# Fitting a minibinder to a phosphatase-like domain

A surface that mixes greasy side chains with charged groups and exposed backbone poses a chemical problem. A binder gains by covering nonpolar patches, but it pays for every polar group that it strips of water and leaves without a partner. The site considered here, on a beta-lactamase hydrolase-like protein with a phosphatase-like domain from Betaproteobacteria, offered such a mixture across its loops and helices.

The target sequence, possibly one domain of the protein: MKINKINEEISVSEQINVDDLKIIKDAGFNTIICNRPDNESADQTPQEIIKSAAESVGLNYSFIPIFPGQFTQQAVDEFNEIFLEKENGPIFAYCRTGTRSCTLWALANRDKMSGNEIVEQAKGAGYDLSQLFL

The starting 75-residue minibinder: QRRYKHKLTEKDKRRLKRELPQLSENLVTKMSALIEELRQTSSGEEIERIENQMDIVMGFFYYNSQNIFSLLARN

Computed backbone of the complex, before any changes:
């Protein structure tokens, strides 16, 4: 499992498994956000199993599923509510590749950061979001 | 129809006029280019990269158009 750091407040990742939650907690994260709907792949760990494992090591957990290509205002609003509480950070968000999690972060911050800042921070994490702002 | 008009701001009207045509042109242009890239590649890694870019492009269109469509689609 690779931790792709966007900034001091959030990192994103591909699909995680139960064994990853202790590593994530020990890395200093306080909240897991699952952006992946269940049943996208046969080998995908269900979100309820990740939730239970996260809570067992003292991580907060939120399920904000993003179907491919379908970013809703509701998902952005739910994401922003988590960020309003500073004690929820740092945040670890995941989907299949991290792309949806990174894109959700970008959409949630589009009125708070310049498009250039968002694209550069995403690039530093390994994600090309240039298409969002062209 | 009259209720819909009471909830549309001048900012919303300007957004409809400006953004919806631009969003549609952007979607068609970007998706066509990505579909052509996908057709030209056989690498699993490149297919995944292109699919992620298609998700981003579709997500941009979907997200930015929702407020416009919800204003038009009210009862």
């Amino acid at each position: 499992m690779k931790i792709n750091k966007i900034n001091e407040e959030i990192s994103v990742s591909e699909q995680i498994n139960v064994d990853d939650l202790k590593i994530i907690k020990d890395a200093g994260f306080n909240t897991i956000i699952c952006n992946r709907p269940d049943n996208e792949s046969a080998d995908q760990t269900p979100q309820e199993i990740i939730k239970s494992a996260a809570e067992s090591v003292g991580l907060n957990y939120s399920f904000i599923p993003i179907f491919p290509g379908q970013f809703t205002q509701q998902a952005v609003d739910e994401f922003n509510e988590i960020f309003l509480e500073k004690e929820n950070g740092p945040i670890f968000a995941y989907c299949r590749t991290g792309t949806r999690s990174c894109t959700l972060w970008a959409l949630a911050n589009r009125d708070k950061m310049s498009g250039n800042e968002i694209v550069e921070q995403a690039k530093g994490a390994g994600y090309d979001l240039s298409q969002l702002f062209l | 129809q009259r209720r819909y008009k009471h909830k549309l701001t001048e900012k919303d009207k300007r957004r409809l006029k400006r953004e919806l045509p631009q969003l549609s042109e952007n979607l068609v242009t970007k998706m066509s280019a990505l579909i052509e890239e996908l057709r030209q590649t056989s690498s699993g890694e490149e297919i995944e990269r292109i699919e992620n870019q298609m998700d981003i492009v579709m997500g941009f269109f979907y997200y930015n158009s929702q407020n416009i469509f919800s204003l038009l689609a009210r009862n």

All structures and binding effects described here were predicted by computation, and none was measured. The binder met the target mainly through its second helix. In each round, a script made one or more mutations in the running best, beginning with the starting design.

## Round 1: Q66L

Binder Gln66, in the second helix, hydrogen-bonded to the backbone of target Gln73. Replacing it with leucine gave a design that underperformed in silico, and the running best stood.

The complex could not be modelled with confidence, so no new contacts could be assigned. Leucine's side chain cannot form hydrogen bonds, which may explain the loss.

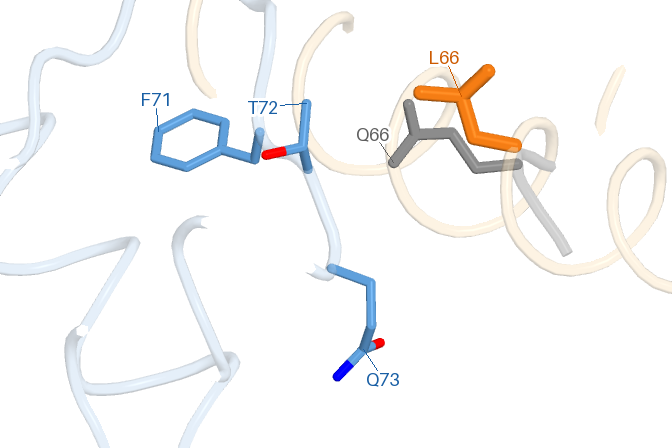
Q66L near target Phe71, Thr72 and Gln73, with the old side chain gray, the new one orange and target residues blue. The close-ups each come from a single predicted structure, whose polar contacts are dashed; a bond that most other predictions lack is treated as absent in the text.

## Round 2: F60N

Phe60, on the same binder helix, rested against target Leu132. With asparagine in its place, the design outperformed the start in silico and became the running best.

Asn60 kept the Leu132 contact and added a hydrogen bond to target Arg110. Elsewhere, binder Ile56 reached target Gln131, binder Tyr62 reached target Thr72, and binder Gln66 bonded to the backbone of target Phe71. A small amide probably suited this partly polar spot better than a ring did.

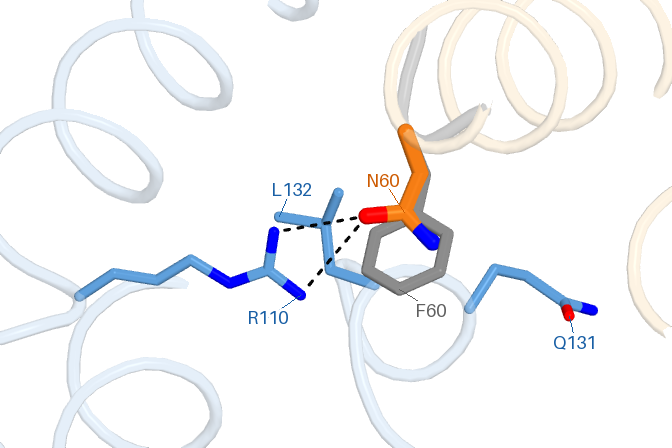
F60N beside target Arg110, Gln131 and Leu132.

## Round 3: K7P, E48D and Y62F

Binder Lys7, in a loop, had no lasting target contact. In the second helix, Glu48 formed a salt bridge with target Arg96 and touched target Thr97, while Tyr62 lay against target Gln70, Phe71 and Thr72. In silico, the triple mutant underperformed the running best.

Pro7 made no steady contact either, and Phe62 kept the tyrosine's neighbors. Asp48 held the salt bridge but lost Thr97, and binder Glu51 also paired with Arg96. Aspartate's shorter reach may have mattered, but the three effects could not be separated.

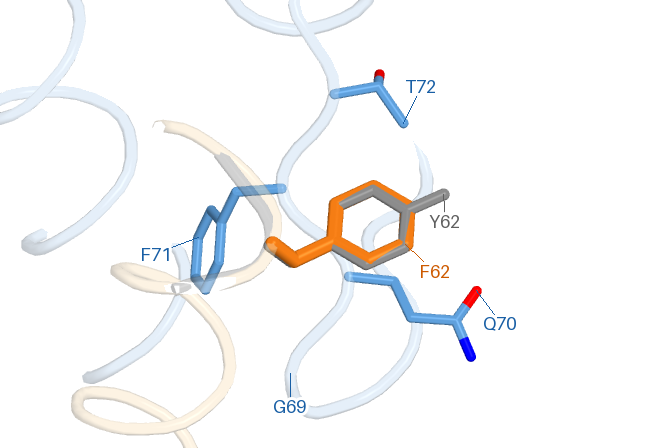
Y62F with target Gly69, Gln70, Phe71 and Thr72.

## Round 4: E48Y

Binder Glu48, the partner of target Arg96 and Thr97, was next changed alone, to tyrosine. This design underperformed by a wide margin in silico.

Tyr48 touched both residues but could make no salt bridge. Binder Asn52 also lost its hydrogen bond to Thr97, and binder Ile56 left target Gln131. The ring was apparently a poor substitute for a negative charge beside arginine.

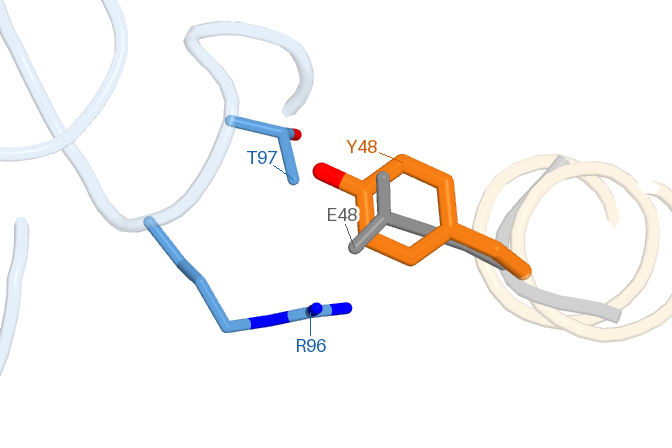
E48Y next to target Arg96 and Thr97.

## Round 5: K30R, E48L and Q53N

Lys30, in the binder's first helix, hydrogen-bonded to the backbone of target Gln131, and Gln53, in the second, to that of target Asp128. Both were mutated along with Glu48, the partner of target Arg96. The combination underperformed in silico.

Arg30 lay against target Leu134, Leu48 only grazed target Arg96 and Thr97, and Asn53 hardly reached Asp128 or Gln131. Binder Glu51 picked up a salt bridge to Arg96, but each mutated position had given up a polar interaction, and any of those losses could have contributed.

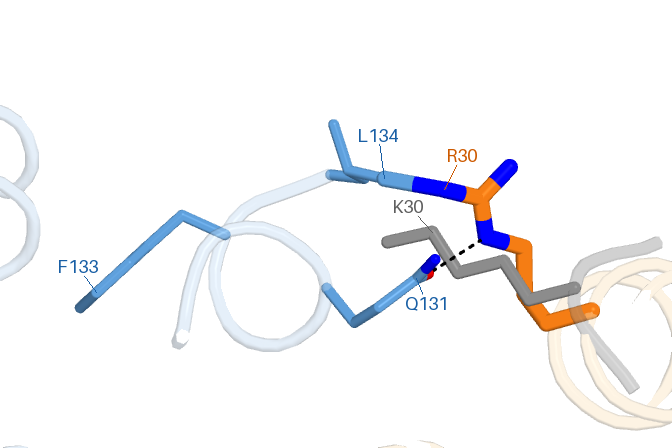
K30R near target Gln131, Phe133 and Leu134.

## Round 6: N60Y

Binder Asn60, which bonded to target Arg110 and touched target Leu132, became tyrosine. The result underperformed the running best in silico.

Tyr60 retained Leu132 but made no bond to Arg110, and binder Tyr62 lost target Thr72. Both aromatic residues had now trailed asparagine here, suggesting that a polar group helped when carried on a compact side chain.

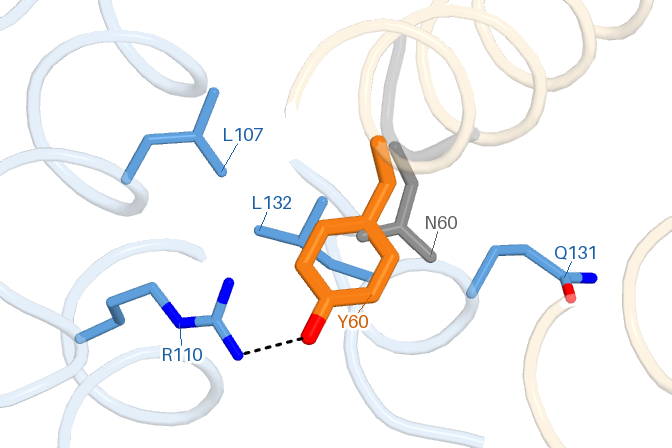
N60Y among target Leu107, Arg110, Gln131 and Leu132.

## Round 7: E48L, E51D and D55F

These mutations ran along one face of the binder's second helix. Glu48 paired with target Arg96, Glu51 only brushed it, and Asp55 touched target Pro68. In silico, the new design underperformed severely.

Phe55 spread over target Pro68, Gly69, Phe71, Thr99 and Arg100, but neither Leu48 nor Asp51 held any steady contact. Binder Asn52 lost its bond to target Thr97 and its packing on Thr99, and binder Met58 left Gly69. Broader contact at one position apparently could not offset the losses around it, although no single mutation could be blamed.

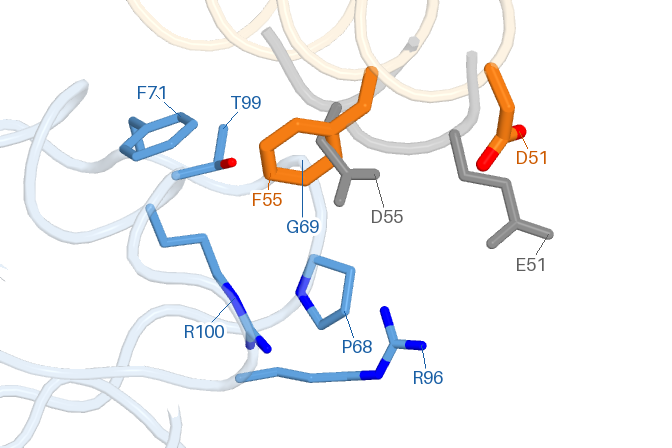
D55F and E51D with target Pro68, Gly69, Phe71, Arg96, Thr99 and Arg100.

## Round 8: E48D, N60Y and N64T

On the binder, Glu48 contacted target Arg96 and Thr97, Asn60 contacted target Arg110 and Leu132, and Asn64 by now only skimmed Arg110. Mutating all three produced a design that underperformed in silico.

Asp48 kept the salt bridge without Thr97, Tyr60 lacked the Arg110 bond, and Thr64 remained marginal. N60Y had already been unfavorable alone and may have accounted for the result, leaving the other two mutations unjudged.

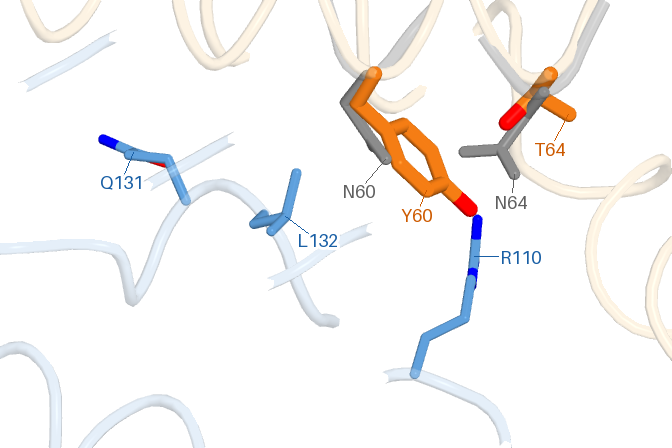
N60Y and N64T near target Arg110, Gln131 and Leu132.

## Round 9: E48P

Proline replaced binder Glu48, which had engaged target Arg96 and Thr97. The mutant underperformed in silico, so the round 2 design remained the running best.

Pro48 had no stable contact, and farther along the helix binder Gln66 lost its hold on target Phe71 and Thr72. The missing charge was again a likely cause, and proline, which lacks a backbone NH, may also have disturbed the helix.

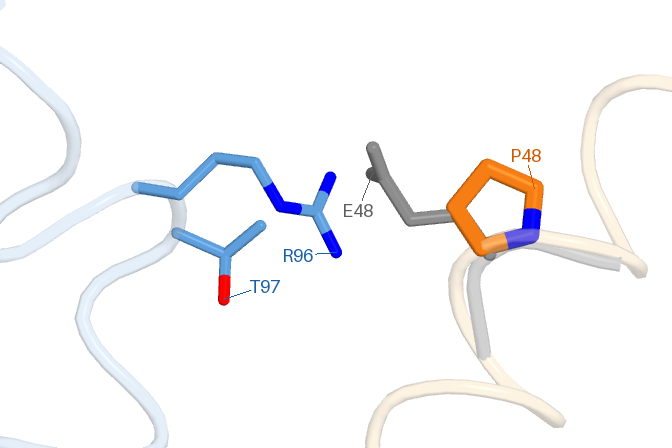
E48P beside target Arg96 and Thr97.

## Round 10: I56Y, Y63V and N64K

Binder Ile56 sat against target Thr99, Leu129, Gln131 and Leu132. Binder Tyr63 covered target Phe71, Thr72, Gln73, Val76 and Leu107 and hydrogen-bonded to Gln73, while binder Asn64 scarcely met target Arg110. With all three changed, the design heavily underperformed in silico.

No reliable binding geometry emerged. Crowding at position 56, loss of the ring at 63 and a positive charge near Arg110 were all plausible causes, but none was tested alone.

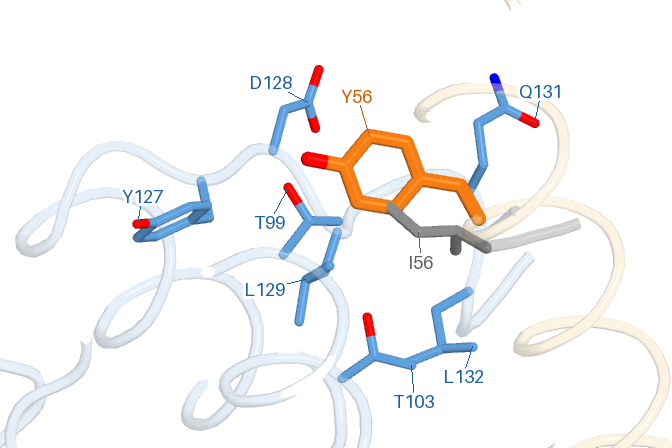
I56Y with target Thr99, Thr103, Tyr127, Asp128, Leu129, Gln131 and Leu132.

## Round 11: D55T, I56V and Y62F

In the middle of the binder's second helix, Asp55 touched target Pro68, and Ile56 lay on target Thr99, Leu129, Gln131 and Leu132. Binder Tyr62 met target Gln70, Phe71 and Thr72. The triple mutant outperformed the running best in silico and took its place.

Thr55 packed against target Phe71, Thr99 and Arg100, while the smaller Val56 kept its neighbors except Thr99. Phe62 lay across target Phe71, Thr72, Gln73, Val76 and Leu107, the patch previously covered by binder Tyr63, which left Phe71 and Thr72. Binder Glu51 gained a salt bridge to target Arg96, and binder Asn60 a bond to the backbone of target Gln131.

Removing a charge, a methyl group and a hydroxyl may together have let the helix settle differently. Y62F had also been in the unsuccessful round 3 combination, so the credit here belonged to the set.

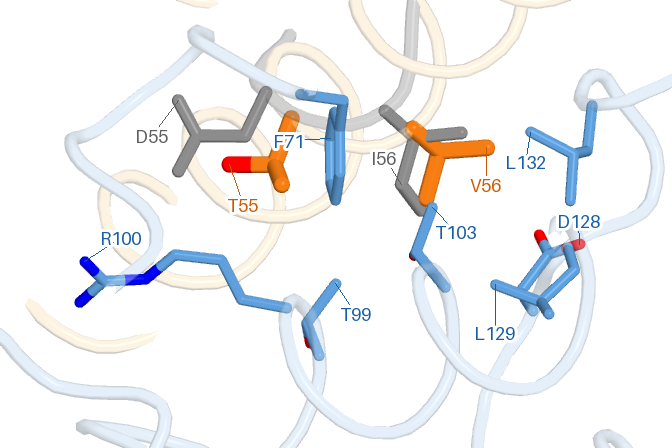
I56V and D55T with target Phe71, Thr99, Arg100, Thr103, Asp128, Leu129 and Leu132.

## Round 12: Q1N

Gln1, in the loop at the binder's N-terminus, had no persistent target contact. Shortened to asparagine, it gave a design that roughly matched the running best in silico and was not carried forward.

Asn1 made no steady contact either, consistent with a position of little consequence to the interface.

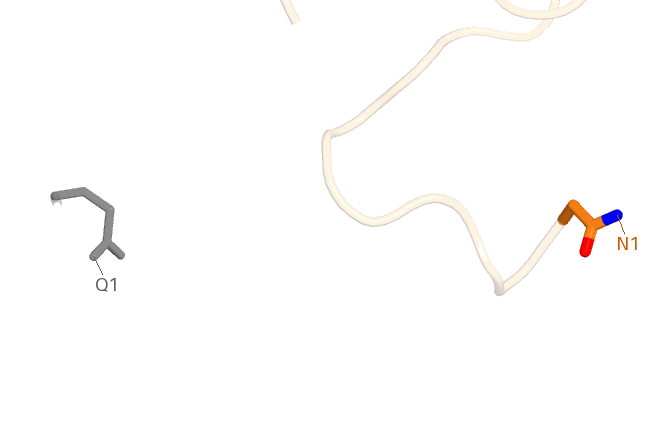
Q1N, with the old binder laid onto the new pose and no target residue close enough to draw.

## Round 13: F62Y

This mutation restored the hydroxyl to binder Phe62, which covered target Phe71, Thr72, Gln73, Val76 and Leu107. In silico, the reversion underperformed.

Tyr62 returned to target Gln70, Phe71 and Thr72. Binder Thr55 lost target Thr99 and Arg100, and binder Asn60 lost its bond to the backbone of target Gln131. This isolated one part of round 11: phenylalanine was preferred in this background, probably because a hydroxyl was costly to bury near Val76 and Leu107.

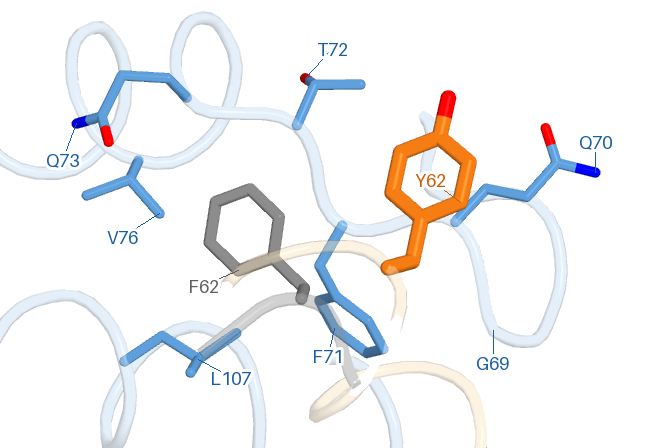
F62Y with target Gly69, Gln70, Phe71, Thr72, Gln73, Val76 and Leu107.

## Round 14: N52D

Binder Asn52, in the second helix, both packed against and hydrogen-bonded to target Thr97 and Thr99. Its charged counterpart, aspartate, underperformed in silico.

Asp52 kept those interactions and added a salt bridge to target Arg96, but the binder shifted. Its Leu23 and Asn26 met target Phe133, while Asn26 lost a bond to the backbone of target Leu134 and Thr55 left Thr99. With binder Glu48 and Glu51 already serving Arg96, another carboxylate may have brought more repulsion and desolvation cost than benefit.

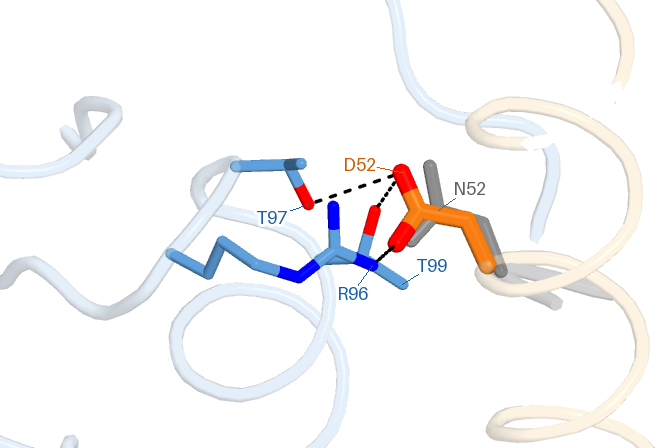
N52D beside target Arg96, Thr97 and Thr99.

## Round 15: R14A

Arg14, in the binder's first helix, had no regular contact with the target. The alanine variant underperformed the running best in silico.

Ala14 had none either, and binder Lys30 gained a contact with target Gln131. The contacts did not explain this outcome.

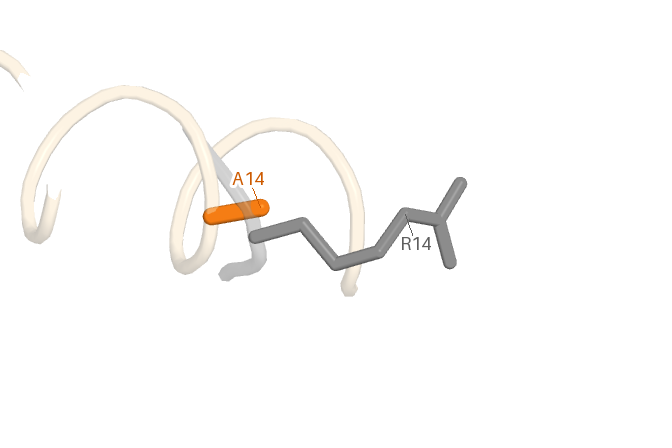
R14A, with no target residue near enough to draw.

## Round 16: F62I

Isoleucine replaced binder Phe62 over target Phe71, Thr72, Gln73, Val76 and Leu107. The design underperformed sharply in silico.

Ile62 made only glancing contact with target Gly69, Gln70 and Phe71, and binder Thr55 slipped from target Thr99 and Arg100 to Pro68. Being nonpolar was evidently not enough. Taken with the milder penalty for tyrosine, this suggested that the patch needed the reach and flat face of a ring.

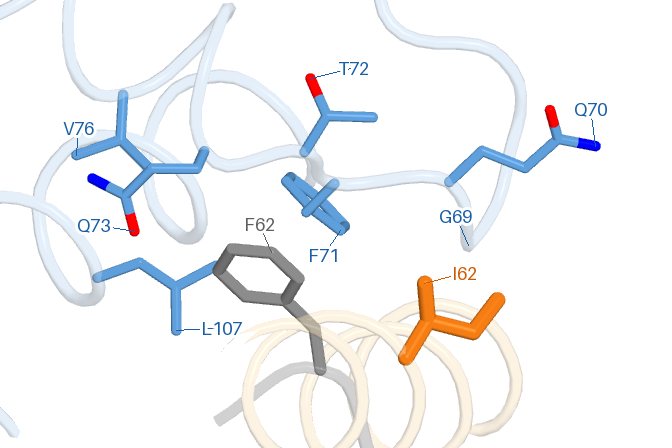
F62I with target Gly69, Gln70, Phe71, Thr72, Gln73, Val76 and Leu107.

## Round 17: G59M

Binder Gly59, in the second helix, lay just within reach of target Phe71, Thr103, Leu107 and Leu132. Methionine at this position underperformed in silico.

Met59 reached target Ile66, Phe71, Arg100, Thr103 and Leu104. However, binder Thr55 lost Phe71 and target Thr99, and binder Asn26 lost its bond to target Leu134. Glycine may have allowed a close approach that the long side chain obstructed.

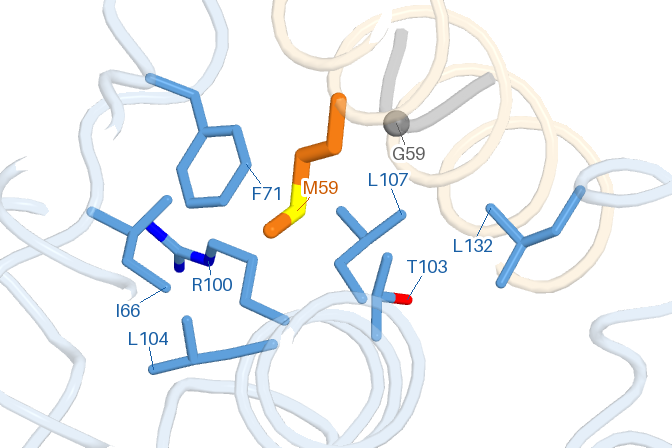
G59M among target Ile66, Phe71, Arg100, Thr103, Leu104, Leu107 and Leu132.

## Round 18: Q1N, E48D and N52D

Binder Gln1 had no steady partner, binder Glu48 engaged target Arg96 and Thr97, and binder Asn52 bonded to target Thr97 and Thr99. Together, their replacements underperformed in silico.

Asn1 stayed uninvolved. Both aspartates paired with Arg96, though Asp48 lost Thr97, and binder Asn26 and Asn60 lost their bonds to the backbone of target Leu134 and Gln131, respectively. Since Q1N alone had been neutral and N52D unfavorable, the latter was a likely contributor, while the effect of E48D remained unresolved.

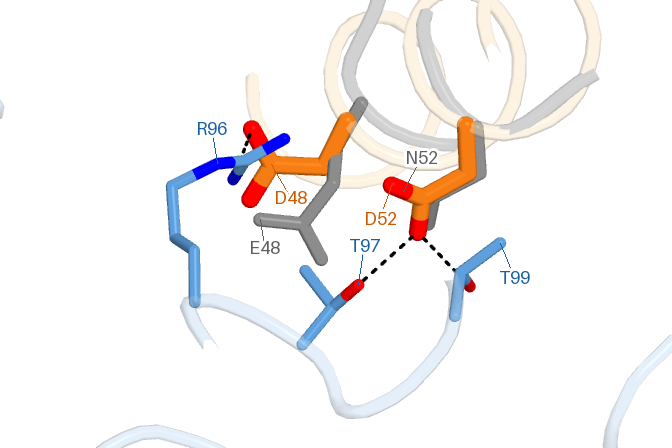
N52D and E48D with target Arg96, Thr97 and Thr99.

## Round 19: E48H

Histidine took the place of binder Glu48, which paired with target Arg96 and rested on target Thr97. In silico, this variant underperformed by a large margin.

His48 hydrogen-bonded to Arg96, but the salt bridge and the Thr97 contact disappeared, as did the bond from binder Gln66 to target Gln73. A hydrogen bond seemingly could not replace the charge. Histidine and tyrosine both cost more than proline, so their bulk may have added a penalty.

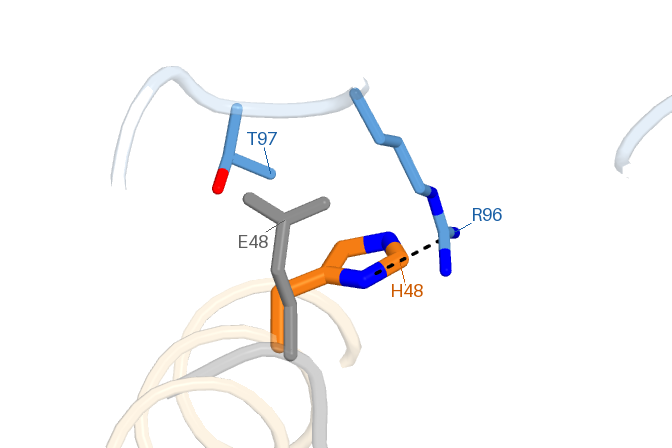
E48H next to target Arg96 and Thr97.

## The best design

The round 11 design, carrying F60N from round 2 together with D55T, I56V and Y62F, was the best overall. It far outperformed the start in silico, and its interface was predicted with confidence.

Its sequence: QRRYKHKLTEKDKRRLKRELPQLSENLVTKMSALIEELRQTSSGEEIERIENQMTVVMGNFFYNSQNIFSLLARN

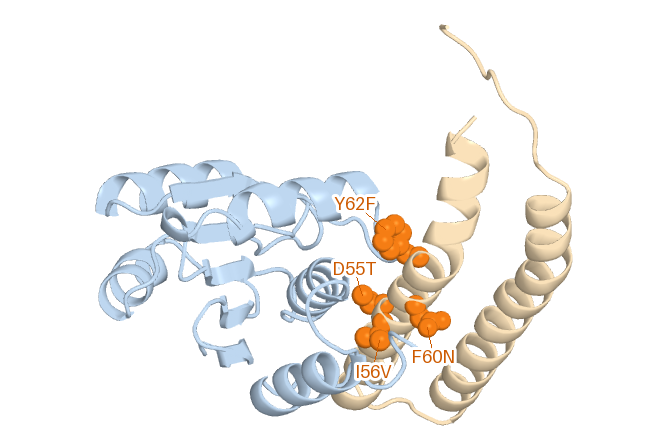
The whole final complex, with the target pale blue, the binder pale orange and side chains that differ from the start as orange spheres.

## What this target wants from a binder

At target Arg96, the predictions favored glutamate at binder position 48, supported by Glu51, with a neutral Asn52 bonding to target Thr97 and Thr99. Every design lacking the negative charge at 48 fared worse, as did those adding one at 52.

In the middle of the helix, they favored small binder side chains. Thr55 and Val56, adopted together and never tested singly, covered target Phe71, Thr99, Arg100, Leu129, Gln131 and Leu132, and Gly59 was preferred to methionine. Binder position 60 did best with a compact amide, which in the final model bonded to the backbone of target Gln131, Leu132 and Leu134. Binder Asn26 and Gln53 also bonded to that loop, at Leu134 and Asp128.

Farther along, the predictions favored phenylalanine at binder position 62, on the patch formed by target Phe71, Val76 and Leu107. Binder Tyr63 engaged target Arg110 and Phe133, and a polar Gln66 bonded to target Gln73.

The choices to avoid, by these predictions, were uncharged residues at binder position 48, aspartate at 52, methionine at 59, aromatic rings at 60, tyrosine or isoleucine at 62, and leucine at 66. An added contact was often a poor trade when it displaced those around it.